Mutating a nanobody against a peroxiredoxin

The target is a peroxiredoxin from unclassified Candidatus Aminicenantes, possibly a single domain of it: MAKKMVLALASSGVEKLTVGGIILSGAVAQDMEVKVFLLLGGAYAFRKDVADKIQDPGEAHYNKEELLNGFQRANVPYWLDYYKQAKELGNVTFLLCGTAGKIWISDKPEDFVDLVDEVCGIGEYISSIEEADFHIII

The starting nanobody, numbered sequentially like the target: EVQLVESGGGLVQAGGSLGLSCSASGLTSSNFLTGWYRQAPGKQREFVARIFSLGVTDYADTVKGRFTISRDNAKNTVYLQMNSLKPEDTAVYYCSSRVSRDLEYWGQGTLVTVSS

All structures and outcomes here are computed predictions, unverified by measurement.

1. Is the F52Y design predicted to bind less well than its parent, the starting nanobody? Yes, weaker binding is predicted. In CDR2, F52 lies against target helix residues S25, V28, A29, Q85 and L89. Tyrosine adds hydrogen bonds to the backbone of target Q85 and A86 but leaves V28 and A29, and the binder's S29 and L54 lose hydrogen bonds. Making room for the hydroxyl may cost more than it returns.

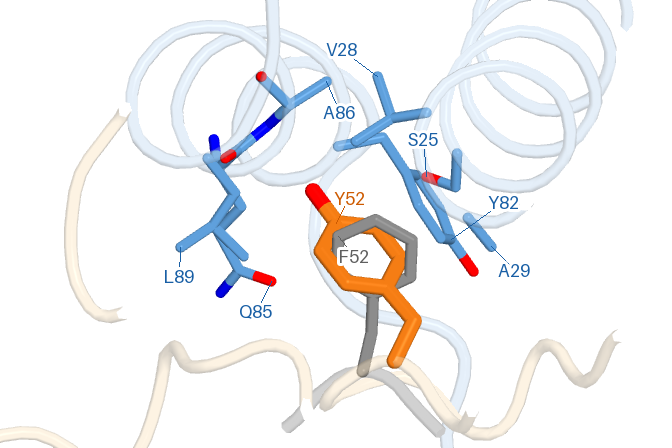
F52Y near target S25, V28, A29, Q85, A86 and L89, with the old side chain gray, the new one orange and target residues blue. Throughout, dashed lines are the polar contacts of just the one model drawn; the text goes by what most predictions agree on, which may be fewer bonds.

2. Should we worry that S29T with F52Y might wreck predicted binding? Yes, binding is predicted to worsen greatly. In the parent, S29 of CDR1 hydrogen-bonds to target E88, but this design has no reliable placement to compare. Since F52Y alone costs less, threonine's extra methyl probably adds to the damage.

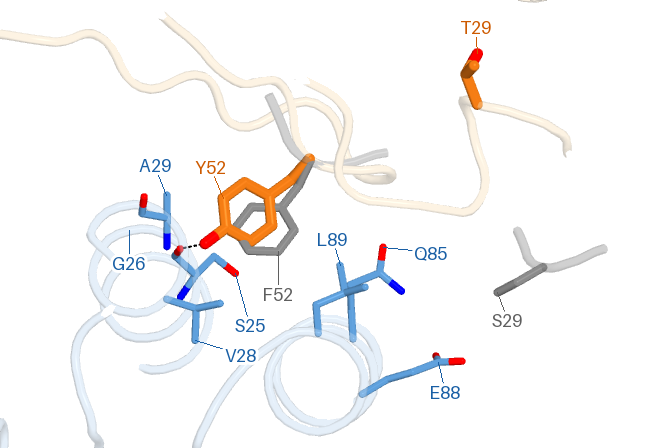
S29T and F52Y with target S25, A29, Q85, E88 and L89.

3. Does pairing F52Y with L54Y help or hurt? It is predicted to hurt. The binder's L54, in CDR2, rests against target P77, D81, Y82 and Q85. Y54 loses D81, while Y52 again leaves target V28 and A29. The second tyrosine does not appear to make up for the first.

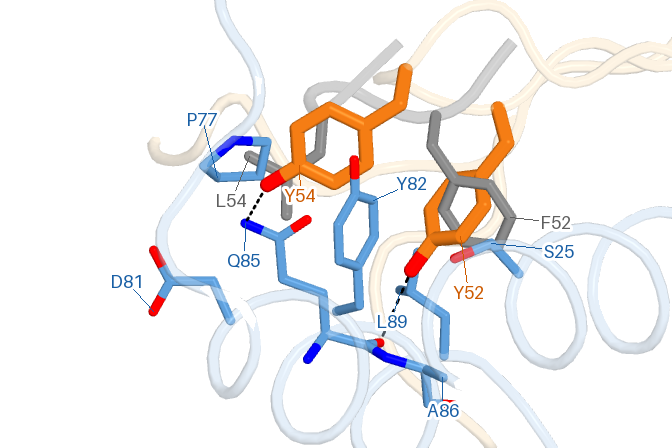
F52Y and L54Y with target P77, D81, Y82, Q85 and L89.

4. How does a design with F52T and L54H fare against the parent? It fares worse in the prediction. T52 only grazes target S25, A29 and Q85, and H54 loses both target D81 and the backbone hydrogen bond to Q85. Both mutations put polar groups in place of hydrocarbon, and either could be responsible.

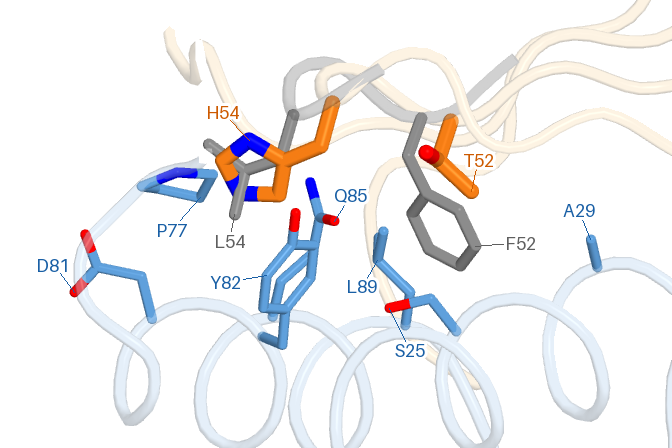
F52T and L54H with target S25, A29, P77, Y82 and Q85.

5. Would F52L be expected to weaken binding? No, better binding is expected, and this design becomes the parent. Leucine keeps only target A29 and Q85 of phenylalanine's partners. The binder's N31 gains a hydrogen bond to Q85, while its S29 and L54 lose hydrogen bonds. The contacts alone do not explain the gain, though a smaller hydrophobic side chain may settle more easily between the target helices.

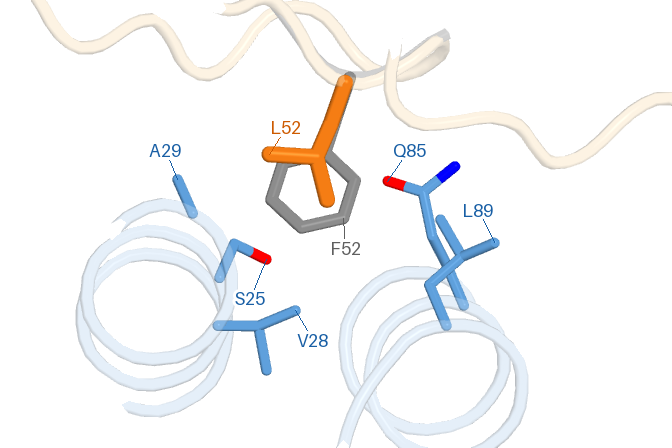
F52L with target S25, V28, A29, Q85 and L89.

6. Is there reason to fear N31Y together with V56I? No, predicted binding is about the same, and the parent stays. In CDR1, Y31 trades asparagine's hydrogen bonds to target Q85 and E88 for broader contact with K84, Q85, E88 and L89. In CDR2, I56 meets target S25 just as valine does. The binder's S53 and L54 gain backbone hydrogen bonds to Q85, but its L52 leaves target A29 and its D58 leaves Q30, so gains and losses may cancel.

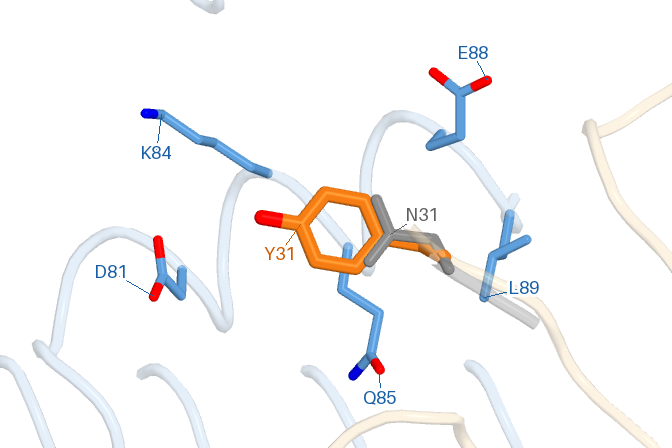
N31Y with target D81, K84, Q85, E88 and L89.

7. Do L33W and L54Y help or hurt? They hurt badly in the prediction. L33, in CDR1, only brushes target V28, A29 and L89, whereas tryptophan presses against them. Y54 keeps leucine's partners, but the binder's L52 loses target A29 and Q85. The added bulk may prop it off the surface, although the two mutations cannot be separated here.

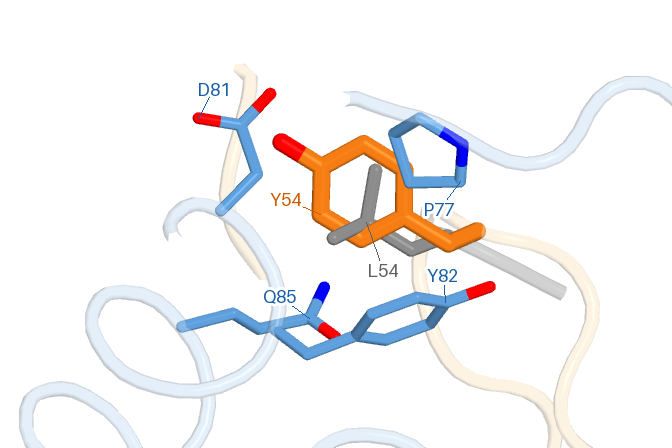
L54Y with target P77, D81, Y82 and Q85.

8. How does N31K compare with the parent? Its predicted binding is worse. Lysine forms a salt bridge with target E88 but gives up asparagine's hydrogen bonds to Q85 and E88. An exposed salt bridge often earns little, because water already satisfies both charges, and the nearby target K84 may repel another lysine.

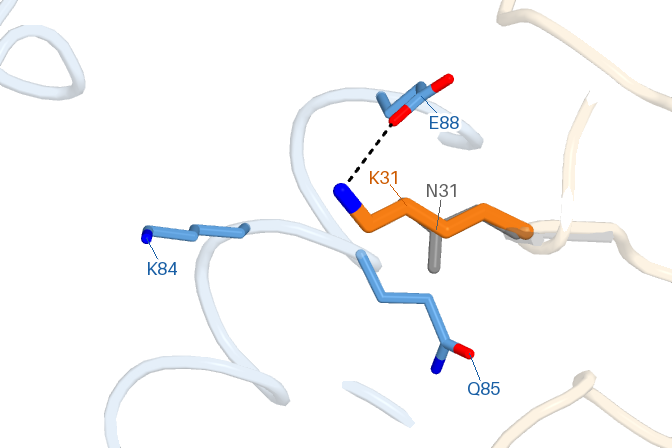
N31K with target K84, Q85 and E88.

9. Is weaker binding expected from N31H with R98N? Yes, much weaker binding is predicted. In CDR3, R98 forms a salt bridge with target D31 and a hydrogen bond to the backbone of L89. Neither new residue holds a lasting contact, the nanobody shifts, and its R50 also loses a salt bridge to target D31. Short, neutral asparagine plausibly removes an anchor, though N31H may contribute.

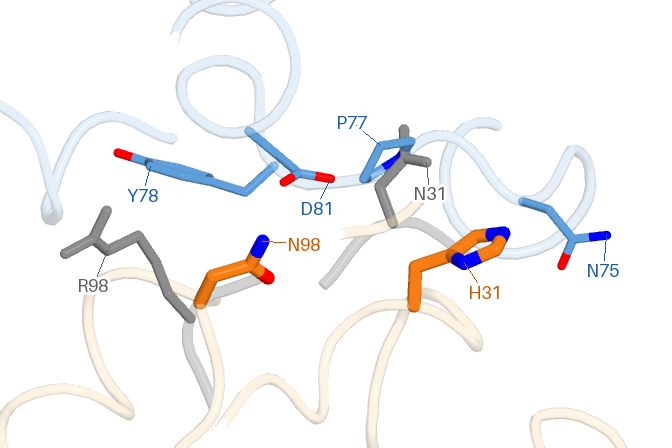
N31H and R98N with target N75, P77, Y78 and D81, the old binder laid onto the new pose.

10. Should F32Y with L54V concern us? Yes, binding is predicted to worsen. Position 32, in CDR1, only skims target Q85 and L89 with either ring. V54 keeps target Y82 and Q85, gaining a backbone hydrogen bond to the latter, but no longer reaches P77 or D81. That lost reach is a plausible cause, though neither mutation is tested alone.

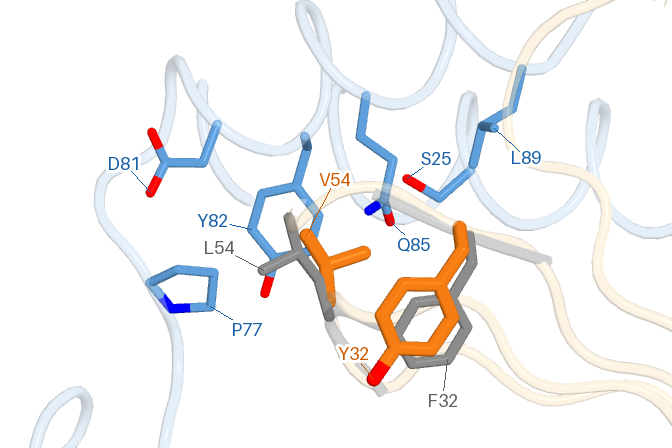
F32Y and L54V with target P77, D81, Y82, Q85 and L89.

11. Is L33F a help or a hindrance? It is predicted to be a serious hindrance. Leucine sits lightly by target V28, A29 and L89, while phenylalanine rests on L89 alone. That small change hardly explains so large a loss, but together with the L33W design it suggests that an aromatic ring fits poorly here.

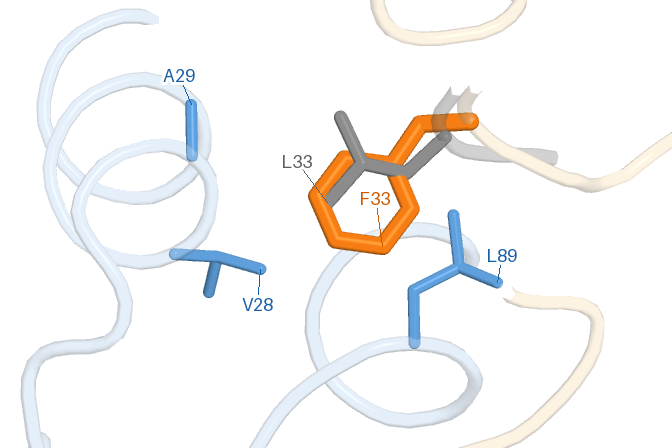
L33F with target V28, A29 and L89.

12. How does the pair N31S and L54R fare? It fares far worse in the prediction, with no dependable binding position. Serine may be too short to replace asparagine's hydrogen bonds to target Q85 and E88, and arginine brings a charge to where leucine covers target P77 and Y82. Either could be at fault.

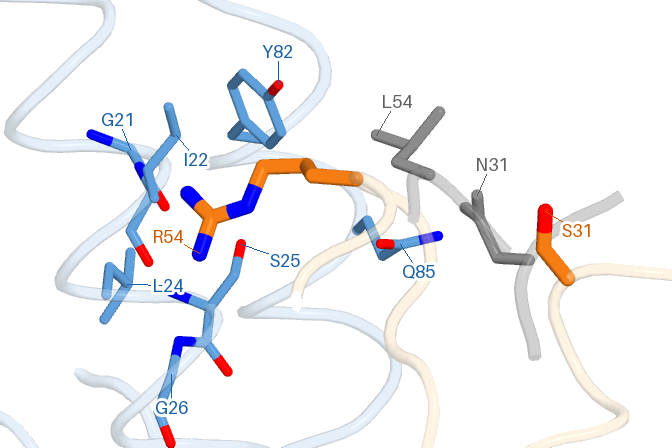
N31S and L54R with target I22, S25, Y82 and Q85, the variant laid onto the parent's pose.

13. Would S29V with R98K be expected to bind less well than the parent? Yes, far weaker binding is expected, and the placement becomes uncertain. The binder's S29 is only marginally in touch with target E88 in this parent. Lysine preserves the charge at 98, but may be unable to bridge target D31 and the L89 backbone as arginine's broad tip does. S29V could share the blame.

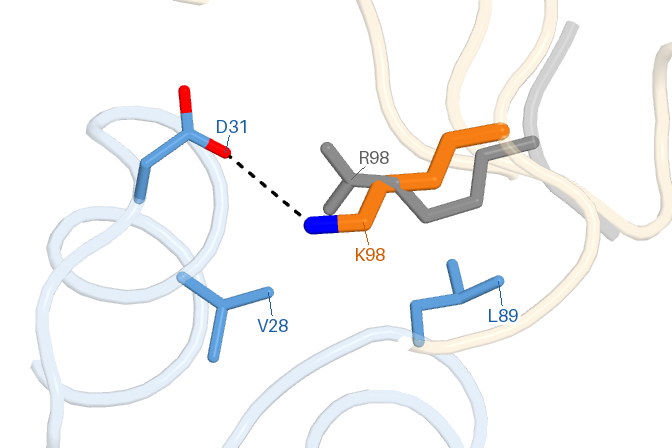
R98K with target V28, D31 and L89.

14. Need we worry about L52V with V99I? Yes, predicted binding falls. V52 still meets target A29 and Q85, and I99, in CDR3, stays at the fringe of E88 and L89 as valine does. The binder's L33 even gains contact with A29, so the contacts leave this loss unexplained.

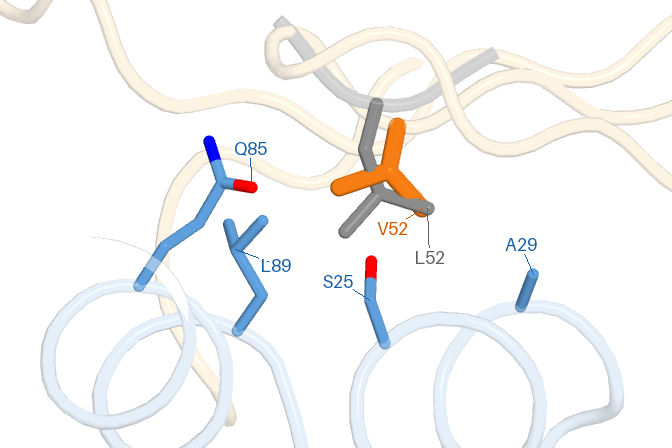
L52V with target S25, A29, Q85 and L89.

15. Does R101L help or hurt? It is predicted to hurt greatly, leaving no trustworthy binding position. In CDR3, R101 makes a backbone-to-backbone hydrogen bond with target E88, lies along the loop at G90 and N91, and hydrogen-bonds to N91. Leucine could in principle keep the backbone bond, so the loss suggests that arginine's long, polar side chain matters.

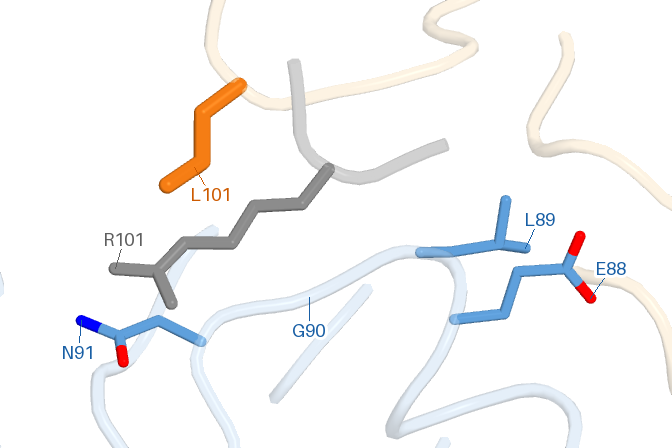
R101L with target E88, L89, G90 and N91, the variant laid onto the parent's pose.

16. How does N31Y with D58V fare against the parent? It fares better in the prediction and becomes the new parent. Y31 again spreads over target K84, Q85, E88 and L89, and the binder's S53 and L54 gain backbone hydrogen bonds to Q85. In CDR2, V58 adds target A29 to aspartate's contact with Q30, and the binder's L33 also settles against A29. Valine may suit that small nonpolar patch, and it removes a negative charge not far from target D31. Since N31Y with V56I only breaks even, D58V may matter, but neither mutation is isolated.

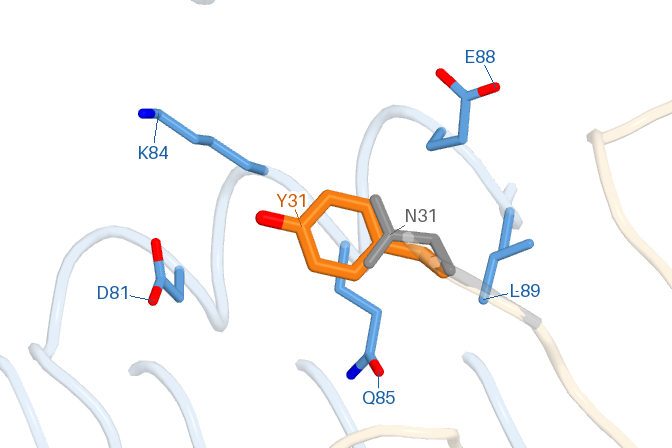
N31Y with target D81, K84, Q85, E88 and L89.

17. Is R98M with R101Q predicted to bind less well than the parent? Yes, much weaker binding is predicted. M98 touches target L89 but loses the hydrogen bond to its backbone and the salt bridge to target D31. Q101 stays by target G90 and N91, bonding to the G90 backbone in place of E88 and N91. Neutral side chains seem unable to replace this pair of arginines, though the cost of each is unknown.

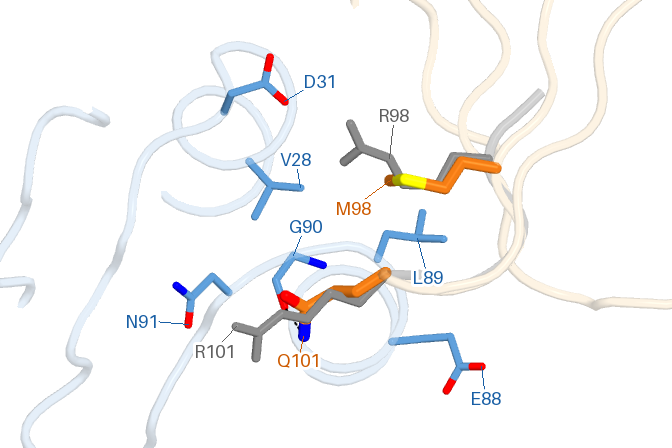
R98M and R101Q with target D31, E88, L89, G90 and N91.

The best design carries N31Y, F52L and D58V. It is predicted to bind far better than the starting nanobody, with a confidently modelled interface: EVQLVESGGGLVQAGGSLGLSCSASGLTSSYFLTGWYRQAPGKQREFVARILSLGVTVYADTVKGRFTISRDNAKNTVYLQMNSLKPEDTAVYYCSSRVSRDLEYWGQGTLVTVSS

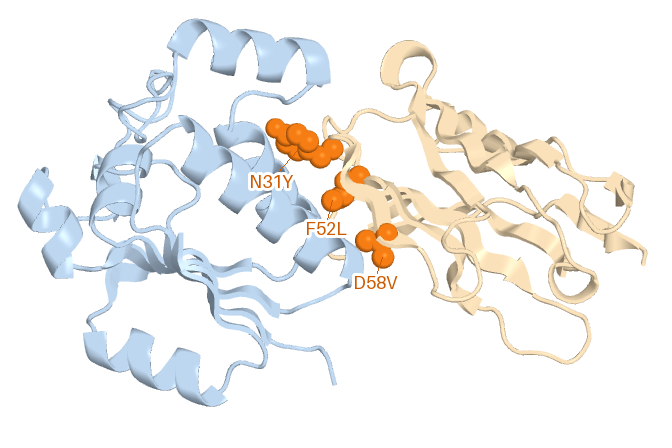
The whole final complex, target pale blue and binder pale orange, with side chains that differ from the start as orange spheres.

What does this target want from a binder? The predictions favor moderately sized hydrophobic side chains against its helices: leucine at binder position 52 for target S25, A29 and Q85, leucine at 54 for P77, D81, Y82 and Q85, and leucine at 33 beside A29. Valine at 56 covers target S25. Tyrosine at 31, lying along target K84 to L89, and valine at 58, over A29 and Q30, are favored as a pair.

The predictions also favor keeping the polar anchors. The binder's R50 and R98 form salt bridges with target D31 and bond to the backbone of A29 and L89 respectively. Its R101 holds target E88, G90 and N91, while its S53 and the backbone of L54 hydrogen-bond to Q85.

The clearest things to avoid, each predicted to weaken binding on its own, are phenylalanine at binder position 33, tyrosine at 52, lysine at 31 and leucine at 101. Every design that alters binder position 29, 54 or 98 also fares worse, though always with a second mutation present. An extra hydrogen bond, salt bridge or ring is not enough for a predicted gain here, where side-chain size and fit appear to count for more.